User: The target is a DnaK suppressor protein-like N-terminal domain-containing protein from Gammaproteobacteria.

Target sequence: MDQDLEERRRSLEQRRDELSERLQRIKMDYGRGLERDLEEQALQLENAEVLHEISRVTAEELATIEAAIRRIEEAMGRQKPVRRS

Starting nanobody binder, numbered sequentially: QVQLVESGGGSVQAGGSLRLSCAASGYTDSIGAMAWFRQAPGKGDERVAVIVPGSGYINYADSVKGRFTISQDNAKNTVYLQMNSLKPEDTALYYCASYDFDPDNNLELNWGQGTQVTVSS

Advisor: All structures and binding effects here come from computational prediction, not from experiments.

User: The binder's Y57 hydrogen-bonds to target E49 and packs against E49 and E53. Its G32 grazes target I54, D104 grazes E21 and R25, and N106 grazes R25. Is complex formation favoured or disfavoured by G32Y, Y57F, D104W and N106Q?

Advisor: Neither, by prediction, so the starting design remains the template, the best so far. Y32 hydrogen-bonds to target R15 and R22, Q106 to D29, and the W104 backbone to R25. F57 keeps the packing but loses its hydrogen bond, so gains and losses may cancel.

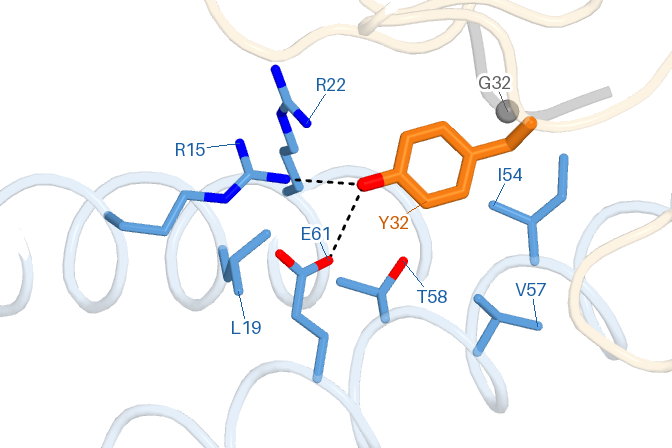
G32Y, with the old residue gray, the new one orange, and target residues including R15, R22 and I54 blue. These views use one predicted model apiece and draw its polar contacts as dashes; the text counts only contacts that most of the models share.

User: Binder V52 rests on target E53 and L107 on L51 and I54, while S55 brushes E53, R56 and V57, and L109 has no steady partner. What is the net effect of V52A, S55F, L107M and L109I?

Advisor: A net loss in predicted binding. The variant cannot be placed reliably on the target. Disturbed packing at 52 or 107 is one possible cause.

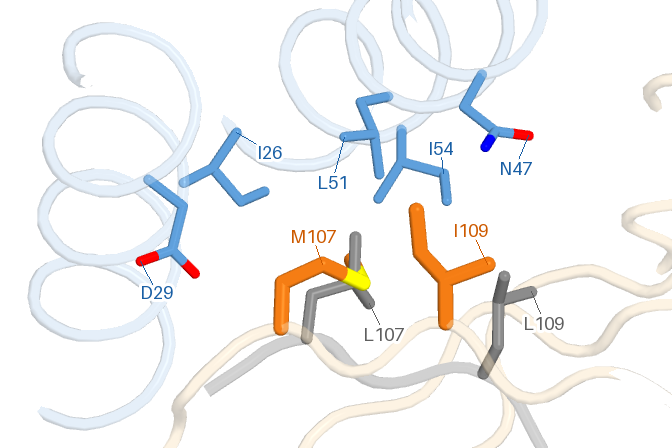
L107M and L109I near target I26, L51 and I54.

User: Should Y57I with Y99D bind worse than the template? Y57 contacts target E49 and E53, and Y99 hydrogen-bonds to target N47 while covering V50 and I54.

Advisor: Yes, it is predicted to bind far worse, with no dependable binding geometry. Aspartate would put a charge against a nonpolar patch, a likely penalty, although Y57I may contribute.

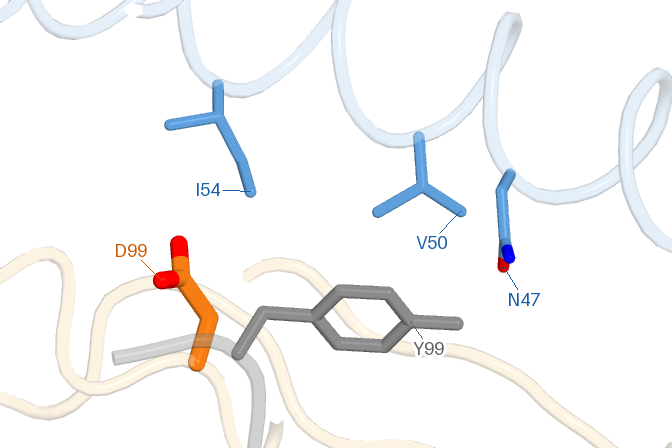
Y99D overlaid on the template's pose, with target N47, V50 and I54.

User: Binder D104 only skims target E21 and R25. Rate D104E: helps, hurts or neutral?

Advisor: Neutral in the model, so D104 stays. E104 hydrogen-bonds to target R25 through its backbone, which may be why side-chain length matters little.

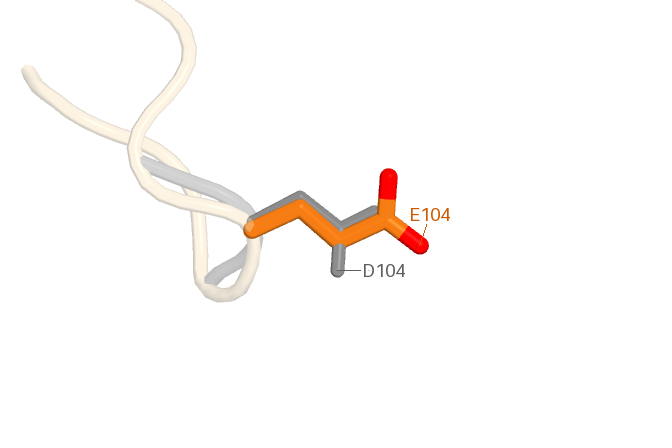
D104E, with no target residue near enough to draw.

User: Binder F101 lies against target R22, I26 and I54, whereas G32, D104 and L109 make little or no contact. Do G32S, F101M, D104N and L109V leave binding better or worse?

Advisor: Worse, as computed, and the complex is too uncertain to read contacts from. Losing the flat ring at 101 is a plausible cause, though it is not isolated.

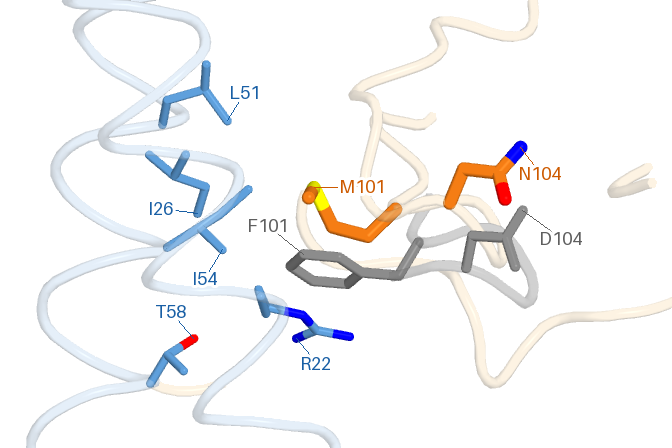
F101M and D104N with target R22, I26 and I54.

User: What is the effect of S55E, Y57H, F101K and N105F? S55 is peripheral, Y57 meets target E49 and E53, F101 meets R22, I26 and I54, and N105 hydrogen-bonds to E21 and R22.

Advisor: Negative, and the predicted loss is large. No trustworthy pose emerges. Lysine would bring positive charge beside target R22, and a phenylalanine side chain cannot replace N105's hydrogen bonds; either could matter.

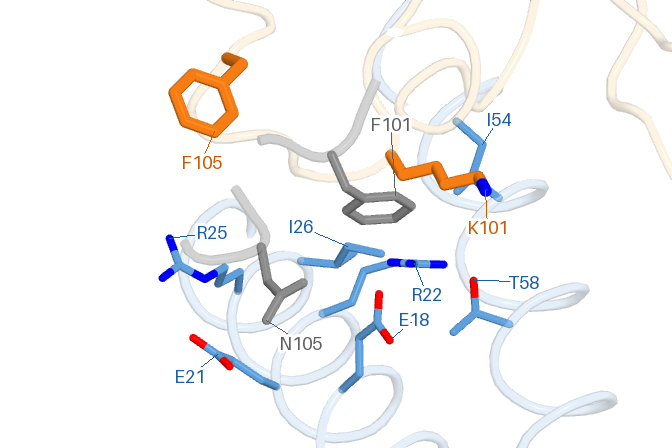
F101K and N105F with target E21, R22, I26 and I54.

User: Binder G32 hardly reaches target I54, and F101 sits on R22, I26 and I54. Do G32A and F101W favour or disfavour the complex?

Advisor: They are predicted to favour it, and this variant becomes the template. A32 now packs against target I54, while W101 keeps the same partners as phenylalanine. The added methyl, the larger ring or both may bury I54 more fully.

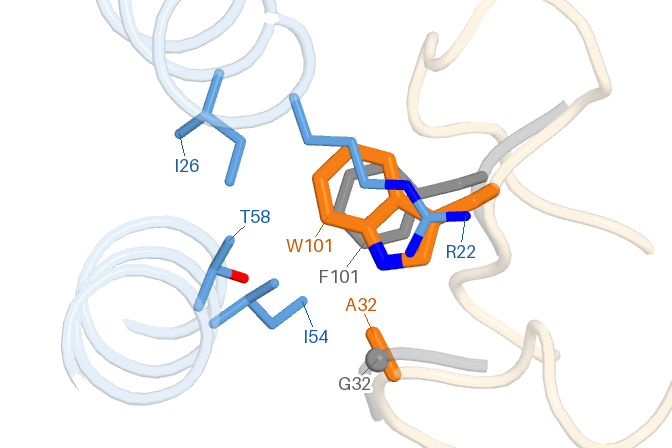
G32A and F101W with target R22, I26 and I54.

User: Binder G54 brushes target V57, and W101 covers R22, I26 and I54. What is the net effect of G54K with W101F?

Advisor: No net effect is predicted, so the template stands. F101 keeps those partners. K54 forms a salt bridge with target E61 but approaches the positive R15, which may offset the attraction.

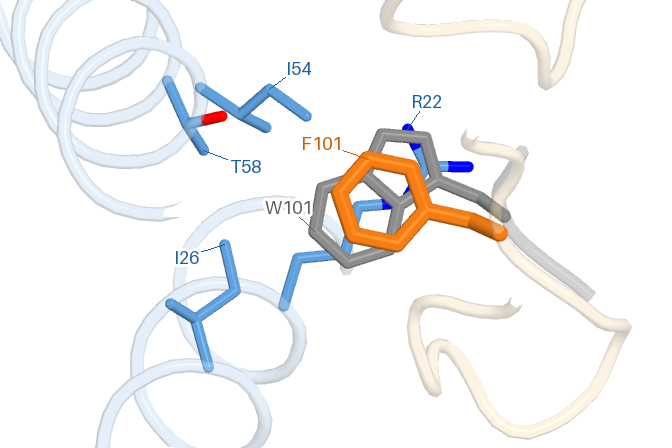
W101F with target R22, I26 and I54.

User: Binder A32 and A33 both touch target I54, binder V50 meets the target's own V50, and Y57 meets E49 and E53. Should A32I, A33Y, V50L and Y57K bind worse than the template?

Advisor: Yes, far worse by prediction, without a credible docked arrangement. Enlarging three closely packed residues probably crowds the target helix, though Y57K could share the blame.

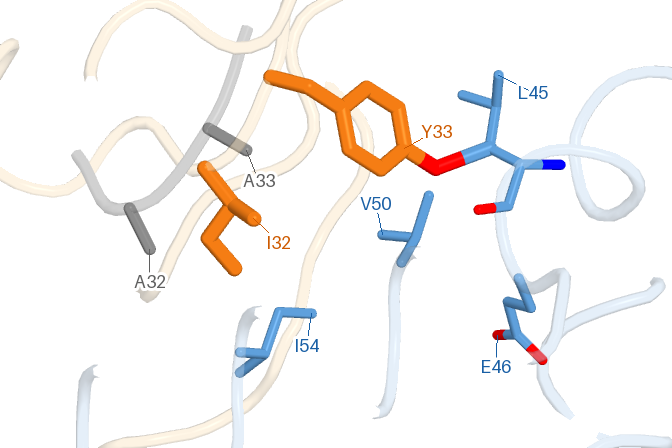
A32I and A33Y with target E46, V50 and I54.

User: Binder W101 contacts target R22, I26 and I54, and N106 just reaches R25. How does W101F with N106T rate?

Advisor: Neutral in the prediction, and neither is carried forward. F101 holds the same patch, and T106 only grazes target R25 and D29. Either ring seems adequate at 101 on this template.

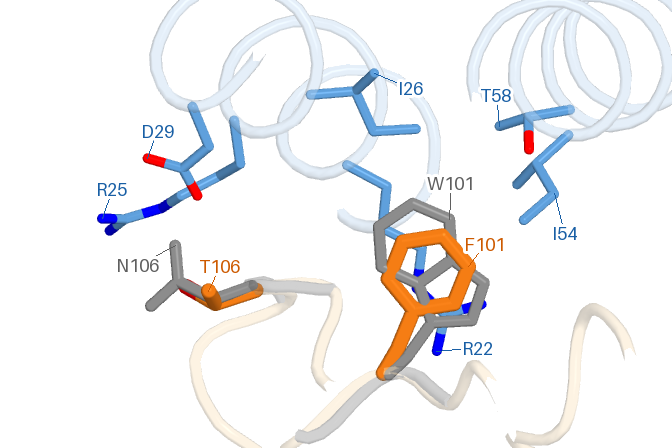
W101F and N106T with target R22, R25, D29 and I54.

User: In this template, S55 hydrogen-bonds to target E53, N106 skims R25, L109 skims L34, and I31 has no lasting contact. Do I31D, S55E, N106R and L109M leave binding better or worse?

Advisor: Better, as modelled, and all four enter the template. E55 makes a salt bridge with target R56, despite the nearby E60. R106 packs along target R25 despite their like charges, M109 brushes N47, and D31 finds no steady partner. The salt bridge may help, but no single substitution can be credited.

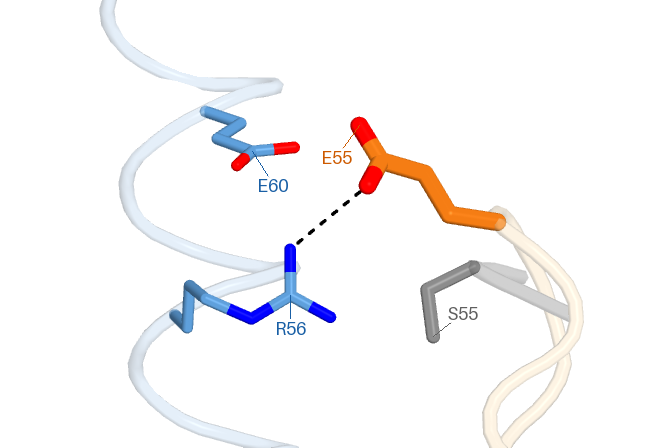
S55E, with the previous binder overlaid on the new pose, beside target R56 and E60.

User: Binder V50 touches target V50; Y99 engages target N47, V50 and I54; W101 covers R22, I26 and I54; and R106 lies along R25. What do V50F, Y99N, W101Q and R106Y do to binding?

Advisor: Negative, with a large computed drop and no reliable placement. Replacing two central aromatics with polar amides probably strips away much of the packing around target I54.

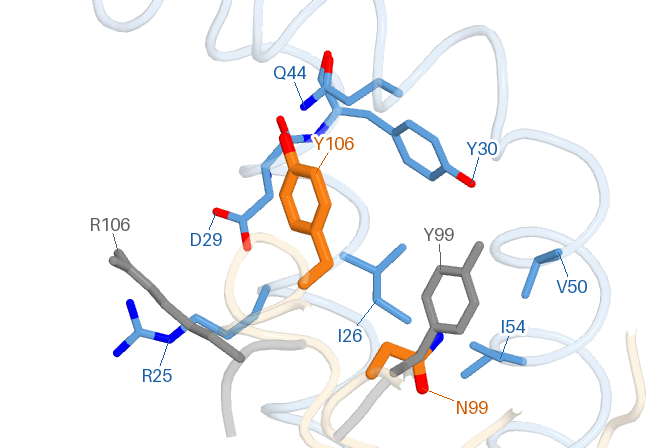
Y99N and R106Y overlaid on the template's pose, with target R25, V50 and I54.

User: Binder E55 pairs with target R56, and W101 rests on R22, I26 and I54. Is the complex favoured or disfavoured by E55H with W101D?

Advisor: Strongly disfavoured in the prediction, which leaves the new contacts unresolved. Aspartate is likely too small and charged to cover the two isoleucines, and histidine would give up the salt bridge.

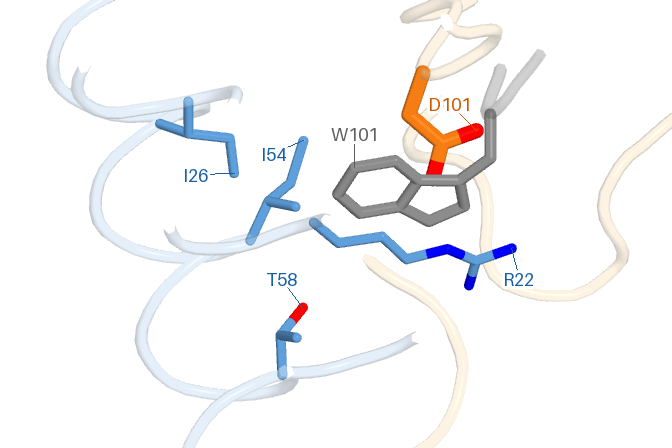
W101D overlaid on the template's pose, with target R22, I26 and I54.

User: Binder S30 has no stable contact, while Y99 bonds to target N47 and lies over V50 and I54. What is the net effect of S30E with Y99H?

Advisor: A large net loss in expected binding, with no convincing pose. Y99H is the likelier cause, since the shorter, more polar histidine may be unable to span the nonpolar patch and reach target N47.

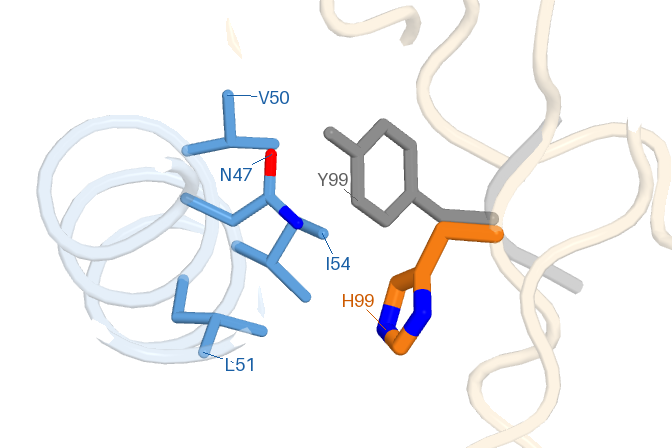
Y99H overlaid on the template's pose, with target N47, V50 and I54.

User: Binder W101 packs against target R22, I26 and I54, and N105 hydrogen-bonds to E21 and R22. Should W101Y with N105T bind worse than the template?

Advisor: Yes, far worse according to the model, and the geometry is uncertain. Threonine may miss asparagine's hydrogen bonds, or tyrosine's hydroxyl may sit poorly by the isoleucines. This variant cannot separate the two.

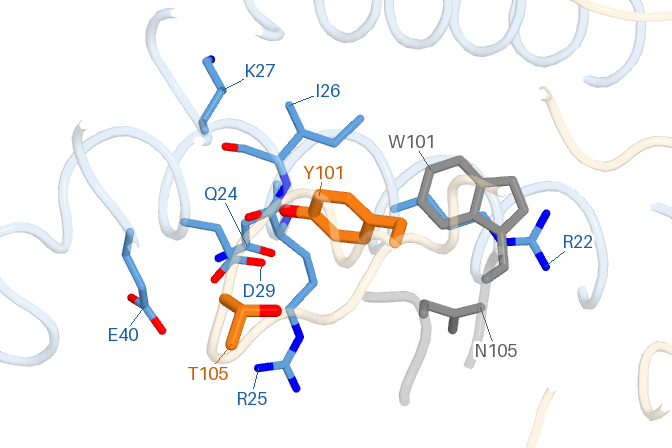
W101Y and N105T overlaid on the template's pose, with target R22, R25 and I26.

User: Binder V52 now only grazes target V50, E53, I54 and V57. E55 pairs with target R56, Y99 engages N47, V50 and I54, and M109 brushes N47. Rate V52F, E55H, Y99M and M109L.

Advisor: Together they hurt predicted binding, and the pose shifts. F52 packs against target E53, I54 and V57, H55 against V57 and E61, and L109 stays marginal. M99 retains only target V50, and binder A32 and A33 leave I54. These losses apparently outweigh new salt bridges from binder D31 to target R15 and R22.

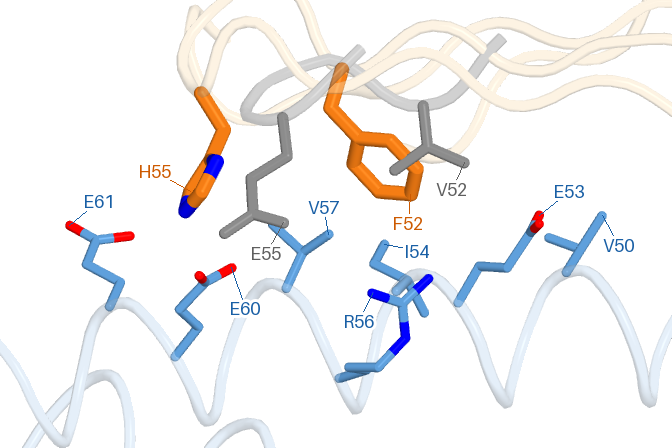
V52F and E55H with target E53, I54, V57 and E61.

User: Binder Y57 bonds to target E49 and leans on E53, while W101 covers R22, I26 and I54. Do Y57W and W101F leave binding better or worse?

Advisor: Far worse, as predicted. W57 adds packing with target V50 but loses the E49 hydrogen bond. F101 keeps its partners, yet binder A32 and Y99 lose target I54, and N105 loses its bond to E21. Because the previous template tolerates F101, the bulk of W57 is the stronger suspect.

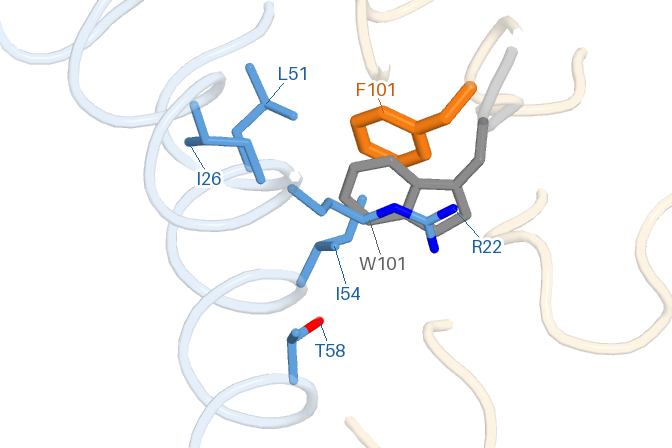
W101F with target R22, I26, L51 and I54.

User: Binder P53 skims target V57 and M109 skims N47, with Y57 and W101 placed as before. What is the effect of P53R, Y57W, W101F and M109L?

Advisor: Negative, by a wide computed margin. R53 remains peripheral, F101 holds its patch and L109 meets target Q41. Hydrogen bonds from 57 to target E49 and from N105 to E21 again vanish, and binder L107 leaves I54. The repetition points toward the shared Y57W and W101F pair.

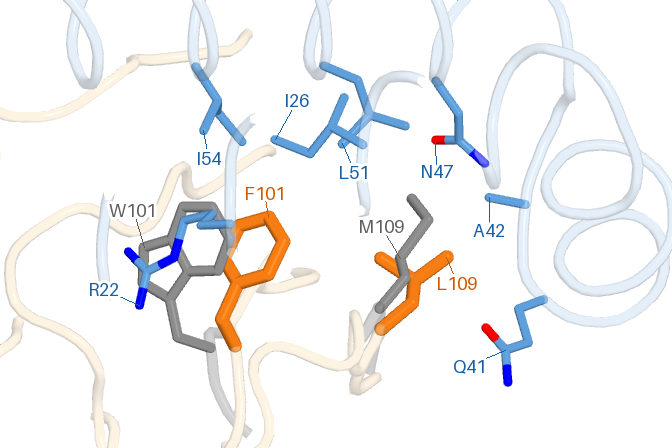
W101F and M109L with target R22, I26, Q41 and I54.

User: Binder Y57 hydrogen-bonds to target E49 and packs against E49 and E53. Is complex formation favoured or disfavoured by Y57S?

Advisor: Favoured in the prediction, so S57 joins the template. It hydrogen-bonds to target E53 and R56. In the binder's framework, F37 gains packing with target L43 and E46, and D45 with L43, although binder R47 and N59 lose polar links to E49. A small hydroxyl-bearing residue may let the framework settle against the helix while still making hydrogen bonds.

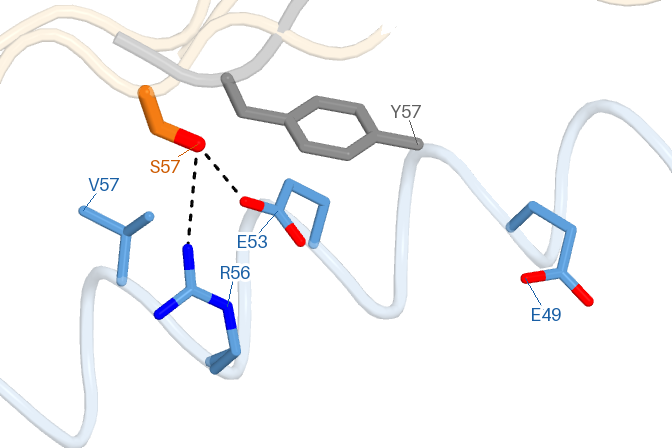
Y57S with target E49, E53, R56 and V57.

User: Which design is best overall?

Advisor: The one carrying I31D, G32A, S55E, Y57S, F101W, N106R and L109M. It is predicted to bind far better than the start, with a confidently modelled interface.

Its sequence: QVQLVESGGGSVQAGGSLRLSCAASGYTDSDAAMAWFRQAPGKGDERVAVIVPGEGSINYADSVKGRFTISQDNAKNTVYLQMNSLKPEDTALYYCASYDWDPDNRLEMNWGQGTQVTVSS

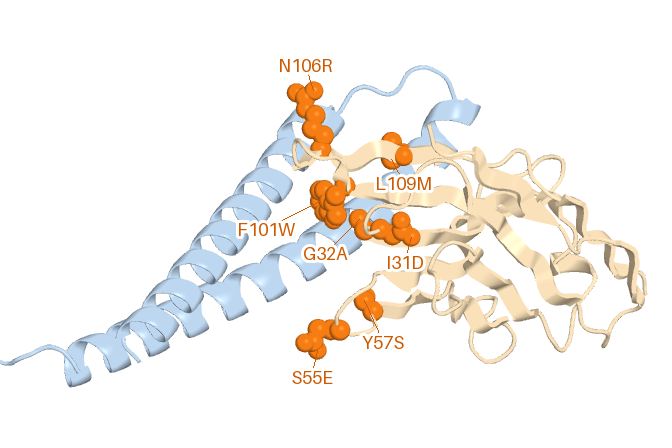
The final complex, with the target pale blue, the binder pale orange and side chains that differ from the start as orange spheres.

User: What does this target want from a binder?

Advisor: The predictions favour aromatic cover for the nonpolar patch around target I26, V50 and I54. On the binder, that means tyrosine at 99, which also bonds to target N47, and tryptophan or, in some settings, phenylalanine at 101. Compact A32, A33 and V50 complete the packing.

Around this core, they favour binder N105 bonding to target E21 and R22, E55 pairing with R56, and a small polar serine at 57 reaching E53 and R56. Binder F37 and R47 add framework contacts around target E46.

Only Y57S is a predicted gain isolated to one substitution, so the other preferences are inferences. With that caution, the predictions argue against replacing Y99 or N105, putting charged or non-aromatic residues at 101, placing tryptophan at 57, or enlarging 32, 33 and 50 together.